Client: The target is a GSKIP domain-containing protein from Schizosaccharomyces, and the site mixes greasy helical side chains with glutamates, glutamines and a histidine. How does a nanobody cover the first kind without stranding the second away from water?

Consultant: That depends on shape as well as chemistry. All the structures and outcomes here are computed predictions, not assay results. Residues are numbered sequentially along each chain, not by an antibody scheme.

Target: MSNQQYQIELENAYCEFRNGLKEMSKKEDYLKVVTNEQVEATLAWENGEWVWEEQQGEGEEVELKKRFPTCESALLTMSPSFQRWFHNQLASRLSSLAQ

Client: Here is the starting nanobody: DVQLVESGGGLVQAGGSLRLSCAASGFDSSTLFLYWGRQAPGKGREWVSGIMVKYGSTAYASSVKGRFTISRDNAKNTLYLQMNNLKPEDTALYYCVKIEYGSGGSSSFSSFLFYWGQGTQVTVSS

This is the structural model for those sequences.
Amino acid sequence: MSNQQYQIELENAYCEFRNGLKEMSKKEDYLKVVTNEQVEATLAWENGEWVWEEQQGEGEEVELKKRFPTCESALLTMSPSFQRWFHNQLASRLSSLAQ
Amino acid sequence: DVQLVESGGGLVQAGGSLRLSCAASGFDSSTLFLYWGRQAPGKGREWVSGIMVKYGSTAYASSVKGRFTISRDNAKNTLYLQMNNLKPEDTALYYCVKIEYGSGGSSSFSSFLFYWGQGTQVTVSS
């Protein structure tokens, strides 16, 4: 992915998904998130995948690092509240379709 | 070309059970999201349950949670909805929905493609 495409993906993810989270910040090269379960993590594109890294405030080490094909797949897997929010967004769009 | 065919509806007494099926010529391993929706007479469409096929995560509307179970069979490309402890308020036309990412690969709800079937009628008598 080119740097230009990556910046577009970061912006899209921030705009589309921030309301399913307690907090979301777009940084220069990654997304910082706090889930409604109060999990703090970062999401960054690396070698064709989104990398989820959890941070615990006291430790210097990453508590959990996982790879996902899409930004939303990471959020859906790691946050039950985001999963519910995401399904509600899909259902809302289904209800708005004319045909 | 995607075609979704629902079956398993019918007339059932309150407290009873039904199992809905959705067969699709277009279901394959790349299908991302599958839903059951319903529409009661004189009301808008509402979502019932969804499953994210690749990841297996499920979600339910609060009105059906604990009574309905969504599942799928990868080998048969079939989506199921097990409905237990049915109530008259569950009376509706039930339809399955397939959701795909559109071309371009963008993380955007507006790029999703929605396909749905004609539905199967469920009528719960008191």
């Amino acid at each position: 992915m080119s740097n230009q495409q990556y910046q577009i993906e970061l912006e899209n993810a921030y705009c589309e998904f921030r309301n399913g989270l307690k907090e979301m910040s777009k940084k220069e090269d990654y997304l910082k998130v706090v889930t409604n379960e109060q999990v703090e993590a970062t999401l960054a594109w690396e070698n064709g995948e989104w990398v989820w890294e959890e941070q615990q405030g006291e430790g210097e080490e990453v508590e959990l690092k996982k790879r996902f094909p899409t930004c939303e797949s990471a959020l859906l897997t790691m946050s039950p509240s985001f999963q519910r929010w995401f399904h509600n967004q899909l259902a809302s769009r289904l209800s708005s379709l004319a045909q | 070309d995607v075609q979704l065919v629902e079956s398993g509806g019918g007339l059932v007494q309150a407290g009873g059970s039904l199992r809905l099926s959705c067969a699709a010529s277009g279901f394959d391993s790349s299908t991302l999201f599958l839903y059951w929706g319903r529409q009661a007479p004189g009301k808008g469409r509402e979502w019932v349950s969804g499953i994210m096929v690749k990841y297996g995560s499920t979600a339910y509307a609060s009105s059906v949670k604990g009574r309905f179970t969504i599942s799928r069979d990868n080998a048969k490309n079939t989506l199921y909805l097990q409905m237990n402890n049915l109530k008259p308020e569950d009376t509706a036309l039930y339809y399955c929905v397939k959701i795909e990412y559109g071309s371009g690969g963008s993380s955007s709800f507006s790029s999703f493609l929605f396909y749905w079937g004609q539905g199967t009628q469920v009528t719960v008598s008191s």

Each design mutates the template, meaning the best design so far, and is compared with it. What do I99T, S106D and S107G do in CDR3?

Consultant: They are predicted to be harmful, so the template stays. Binder Ile99 originally rests on target Leu90, Ser107 hydrogen-bonds to target Glu9, and Ser106 has no steady partner. The mutant cannot be placed reliably, leaving the cause unresolved.

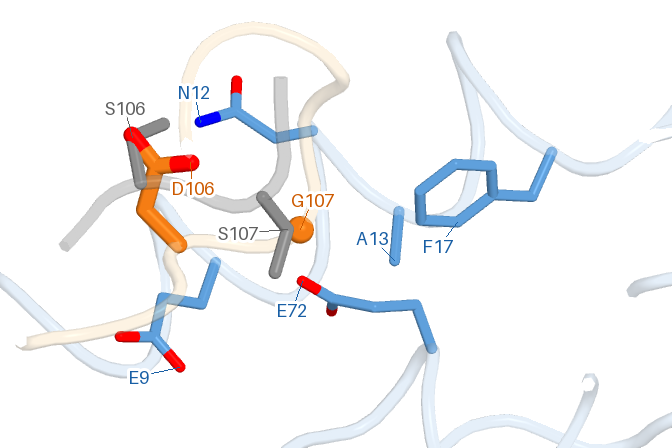
S107G and S106D near target Glu9, Asn12 and Glu72, with old side chains gray, new ones orange and target residues blue. Throughout, dashed lines are the polar contacts of just the one model drawn; the description keeps to bonds found in a majority of the models.

Client: How about Y55R in CDR2 with S107D?

Consultant: The pair is computed to be unfavorable and is dropped. Binder Tyr55 starts against target Ser73, and Ser107 against target Glu9. An aspartate could repel that glutamate, but with no trustworthy pose this is only an inference.

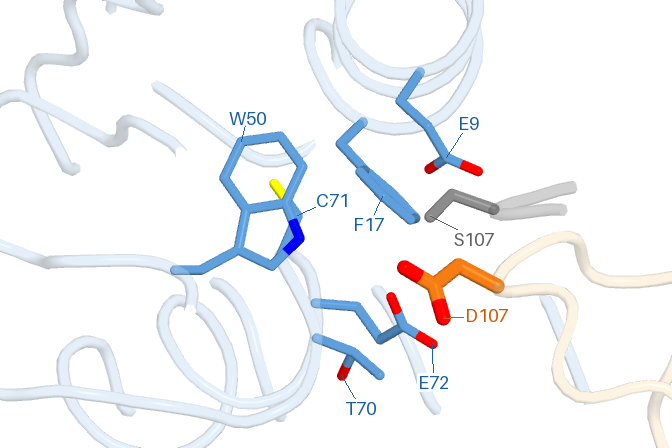
S107D near target Glu9, Phe17 and Glu72.

Client: And Y35L in CDR1 with Y101N in CDR3?

Consultant: These are predicted to be harmless but no gain, so the template stands. Binder Tyr35 hydrogen-bonds to target His87 and touches Leu90 and Ala91, whereas leucine makes no lasting contact. Binder residue 101 only grazes target Thr70 and Glu72 either way. Those hydrogen bonds appear dispensable.

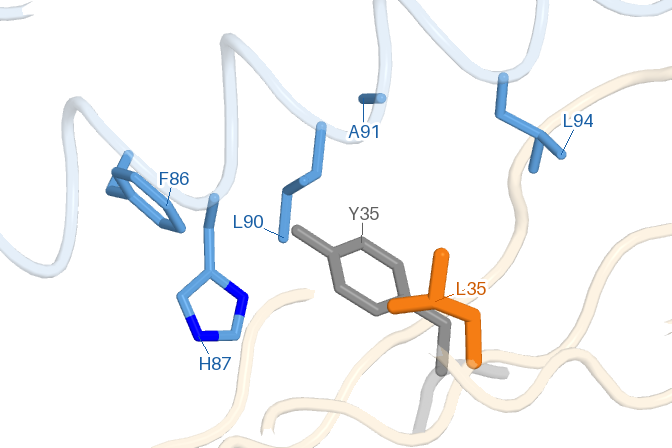
Y35L near target His87, Leu90 and Ala91.

Client: What about F33I, Y55F and F114V, one in each CDR?

Consultant: The set is computed to be neutral and is not adopted. Binder residue 33 keeps target Phe86 and trades Leu90 for His87. Residue 55 moves from target Ser73 to Phe68 and Thr77, while residue 114 keeps target Leu94 but releases Leu97. The exchanges seem to balance.

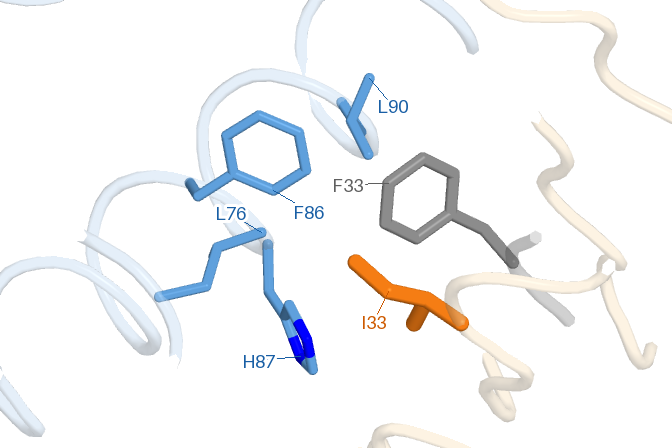
F33I near target Phe86, His87 and Leu90.

Client: Suppose we make F33K and F114L?

Consultant: Their predicted effect is negligible, and the template is unchanged. Binder Lys33 still meets target Phe86, perhaps through its hydrocarbon stem, but loses Leu90. Binder Leu114 holds target Leu97 and loses Leu94. Neither original ring looks essential.

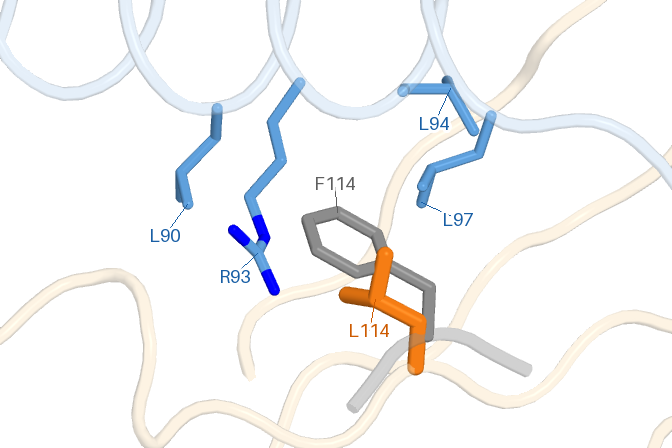
F114L near target Leu90, Leu94 and Leu97.

Client: What happens with Y35F and F114I?

Consultant: This design is computed to be favorable and becomes the template. The binder shifts on the target. Lacking a hydroxyl, its Phe35 gives up the hydrogen bonds to target His87 and lies against that residue and Gln83. Binder Ile114 moves from target Leu94 and Leu97 to Leu90. Earlier substitutions at these positions give no gain, so these particular shapes may suit the new pose, though neither earns the credit alone.

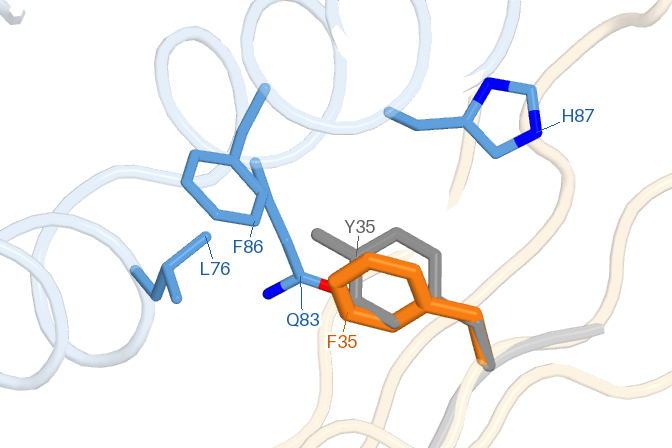
Y35F near target Gln83, Phe86 and His87, with the old binder laid onto the new pose.

Client: How do M52I and K54V in CDR2 fare with I99V?

Consultant: They are predicted to be very helpful, and all are carried forward. Binder residue 52 keeps target Thr77 and swaps Phe68 for Leu76. Residue 54 surrenders a salt bridge with target Glu49 to touch Pro69, and residue 99 stays on target Phe86. Binder Leu32 also gains target Glu72, Ser73 and Leu76. Compact, branched side chains plausibly let the loops sit closer.

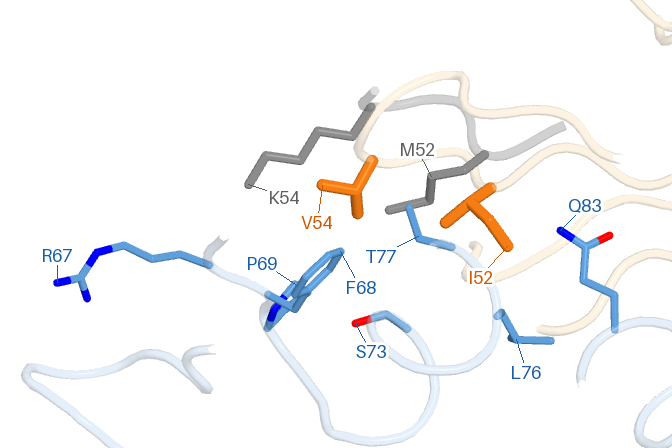
M52I and K54V near target Phe68, Pro69, Leu76 and Thr77.

Client: What comes of F33A, Y101N and F109N?

Consultant: The prediction is that they are severely harmful, so the template stays. Binder Phe109 normally nestles among target Phe17, Trp85, Phe86 and Leu90, a greasy pocket ill suited to asparagine. Phe33 touches target Leu76, Gln83 and Phe86, and Tyr101 hydrogen-bonds to target Thr70. No dependable pose emerges to show which loss matters most.

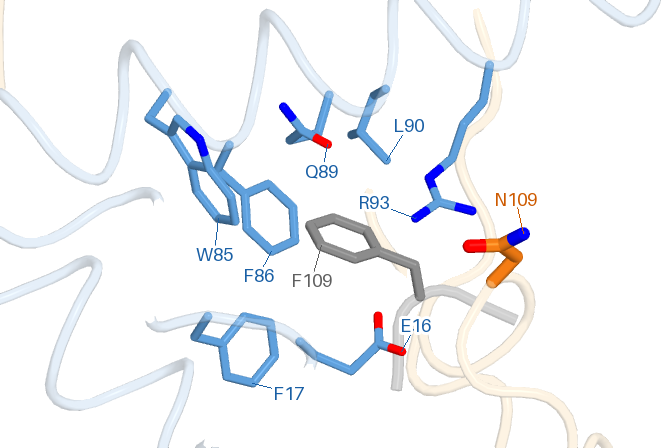
F109N near target Phe17, Trp85, Phe86 and Leu90, with the variant laid onto the earlier design's pose.

Client: And S57V in CDR2 with F109G?

Consultant: These are computed to be strongly unfavorable and are discarded. Binder Val57 sits more fully on target Thr77 than serine does, but Gly109 leaves the pocket, loses the backbone hydrogen bond to target Glu16 and merely brushes Glu72. Both designs lacking Phe109 fare very badly, suggesting that its ring is an anchor.

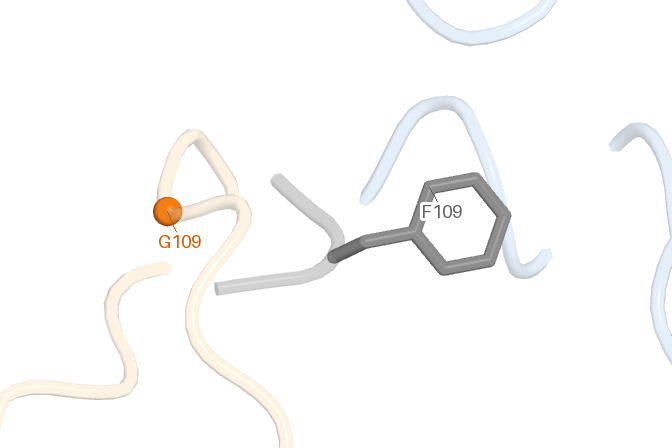
F109G, with the old binder laid onto the new pose and no target residue close enough to draw.

Client: What do F33S and S107G give?

Consultant: A design predicted to be helpful, which becomes the template. Binder Ser33 replaces the ring's contacts with target Leu76, Gln83 and Phe86 by a hydrogen bond to His87. Gly107 loses hydrogen bonds to target Glu9 and Glu72. Meanwhile binder Leu32 reaches target Phe86, and framework Trp47 hydrogen-bonds to target His87 and Asn88. Less bulk may let these neighbors settle in. S107G also appears in the unfavorable first design, so context evidently matters.

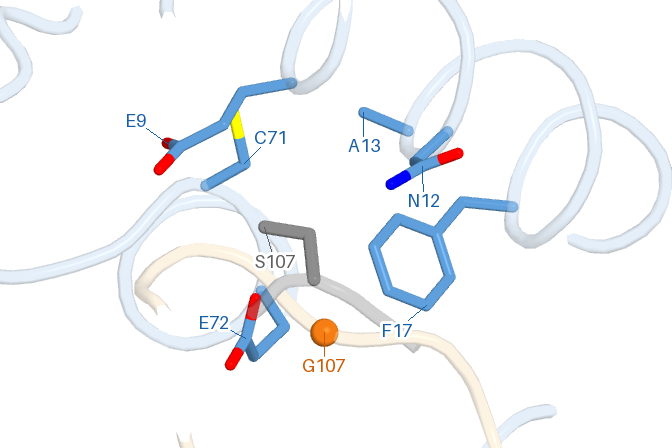
S107G near target Glu9, Phe17 and Glu72.

Client: How do L32A, S33Y and I52L compare?

Consultant: They are computed to be highly unfavorable, and the template is kept. Binder Ala32 loses leucine's hold on target Glu72, Ser73, Leu76 and Phe86. Tyr33 still hydrogen-bonds to target His87 and adds Leu90, while Leu52 adds target Phe86 and His87. But the pose shifts and binder Trp47 loses its bond to His87, so the additions probably come at the expense of the overall fit.

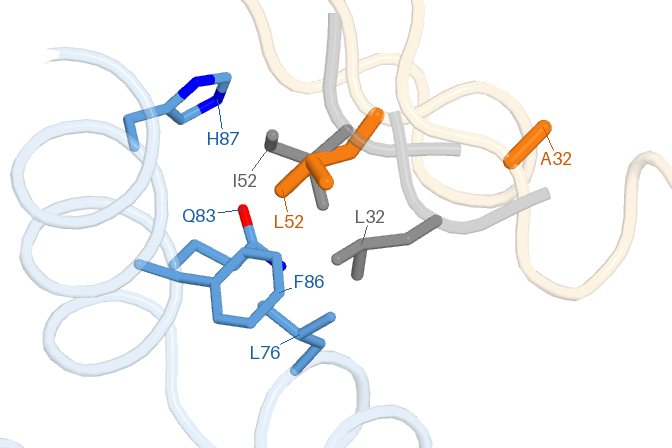
I52L and L32A near target Leu76, Gln83 and Phe86, with the old binder laid onto the new pose.

Client: What about Y55F with V97R at the base of CDR3?

Consultant: That pair is predicted to be very harmful and is left behind. Binder Phe55 keeps target Phe68 and Thr77 but loses Lys66 and tyrosine's hydrogen bond to the Arg67 backbone. Residue 97 goes from skimming target Leu94 to skimming Ala91, bringing charge near a greasy surface without an evident partner. Either could be costly; the neutral design containing Y55F predates this hydrogen bond.

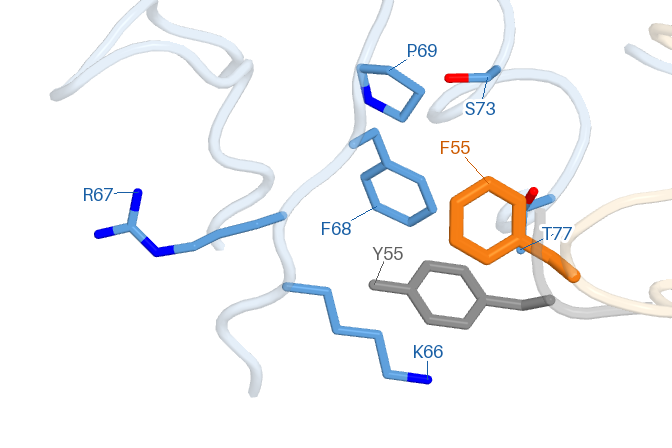
Y55F near target Lys66, Arg67, Phe68 and Thr77.

Client: And Y55M with S108N in CDR3?

Consultant: This design is computed to be unfavorable, so the template holds. Binder Met55 preserves contact with target Lys66, Phe68 and Thr77 but cannot supply the hydrogen bond to Arg67. Asn108 meets target Glu16 more loosely than serine does. Both losses may contribute.

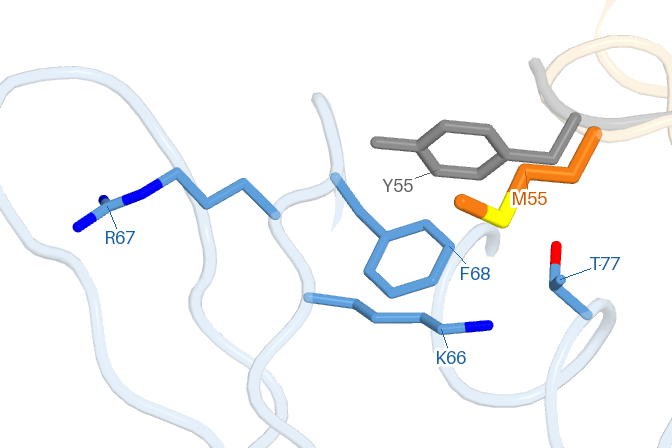
Y55M near target Lys66, Arg67 and Phe68.

Client: What follows from Y55S and F112W?

Consultant: They are predicted to be markedly harmful and are not kept. Binder Ser55 leaves the target strand around Arg67 for Gln83, while CDR3 Trp112 touches target Glu72 and Phe86 as phenylalanine does. The pose shifts, and binder Ser33 loses its bond to target His87. Serine may be too short to reach the strand, or tryptophan too bulky for its place.

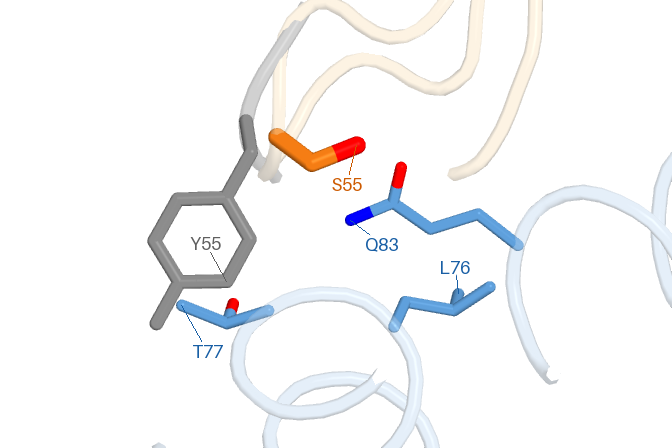
Y55S near target Leu76, Thr77 and Gln83, with the old binder laid onto the new pose.

Client: How about G50M in CDR2 with I114M?

Consultant: The computed result is strongly unfavorable, leaving the template in place. Binder Gly50 scarcely meets target Gln83 and His87, whereas methionine presses against His87. Residue 114 moves from target Leu90 to Arg93, and binder Leu32 loses target Glu72, Ser73 and Leu76. The longer side chains may wedge the surfaces apart.

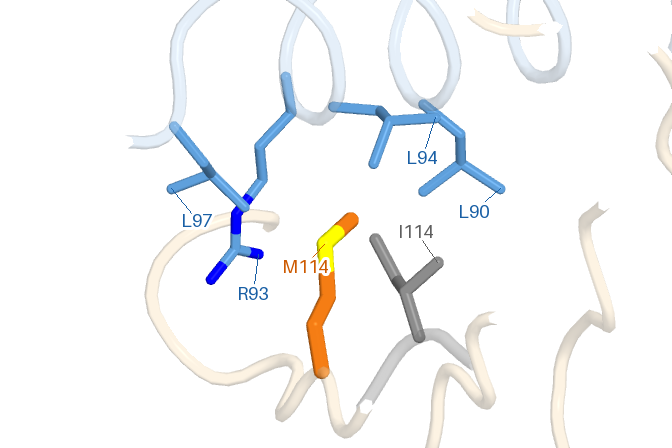
I114M near target Leu90, Arg93 and Leu94.

Client: And S108R with F112N?

Consultant: Together they are predicted to be very harmful, and the template stays. Binder Arg108 keeps serine's contact with target Glu16, adding a salt bridge there and a hydrogen bond to Asn12. Asn112, however, hardly reaches target Glu72 and Phe86, and binder Leu32 loses Phe86 too. Exposed polar bonds probably cannot repay that lost packing.

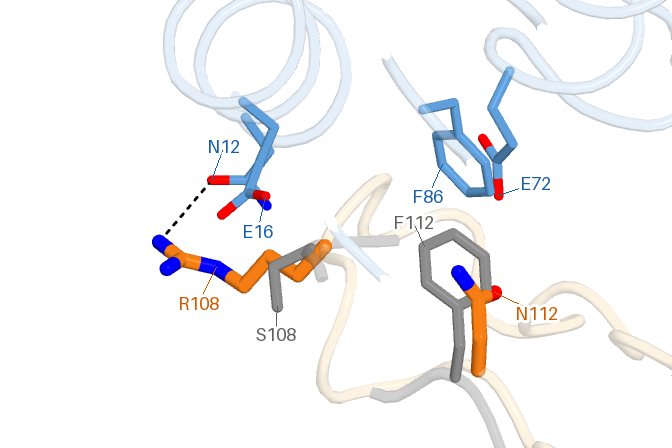
S108R and F112N near target Asn12, Glu16, Glu72 and Phe86.

Client: Which design is best overall?

Consultant: The one carrying F33S, Y35F, M52I, K54V, I99V, S107G and F114I. It is computed to be far more favorable than the start, with a confidently predicted interface.

Its sequence is: DVQLVESGGGLVQAGGSLRLSCAASGFDSSTLSLFWGRQAPGKGREWVSGIIVVYGSTAYASSVKGRFTISRDNAKNTLYLQMNNLKPEDTALYYCVKVEYGSGGSGSFSSFLIYWGQGTQVTVSS

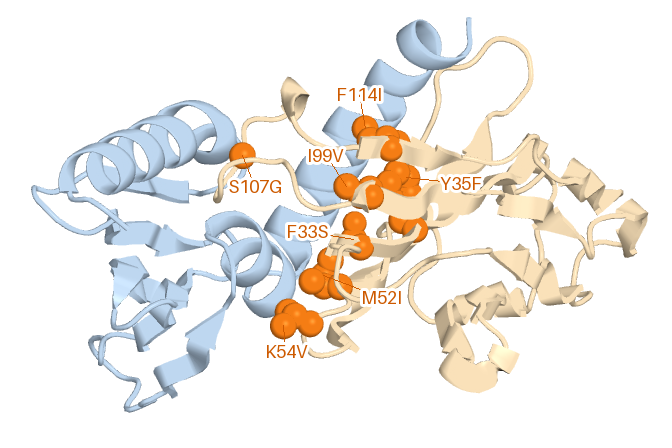
The whole final complex, with the target pale blue, the binder pale orange and side chains that differ from the start as orange spheres.

Client: So what does this target want from a binder?

Consultant: The predictions favor a nonpolar core with well-placed hydrogen bonds around it, though the mutations come in groups and each position's role is inferred. Binder Phe109 fills the pocket of target Phe17, Trp85, Phe86 and Leu90, and Phe112 and Leu32 also cover target Phe86. Branched side chains suit binder positions 52, 54, 99 and 114, facing target Leu76, Phe68 and Leu90. Binder Phe35 lies on target His87, to which Ser33 and Trp47 hydrogen-bond, and Tyr55 offers both a ring for target Phe68 and a hydroxyl for the Arg67 backbone.

The predictions weigh against stripping the rings from binder positions 109 and 112, shortening Leu32, replacing Tyr55 in this pose, adding bulk at 33 or 50, and placing arginine at 97 or aspartate at 107. An extra salt bridge is not expected to make up for lost nonpolar fit.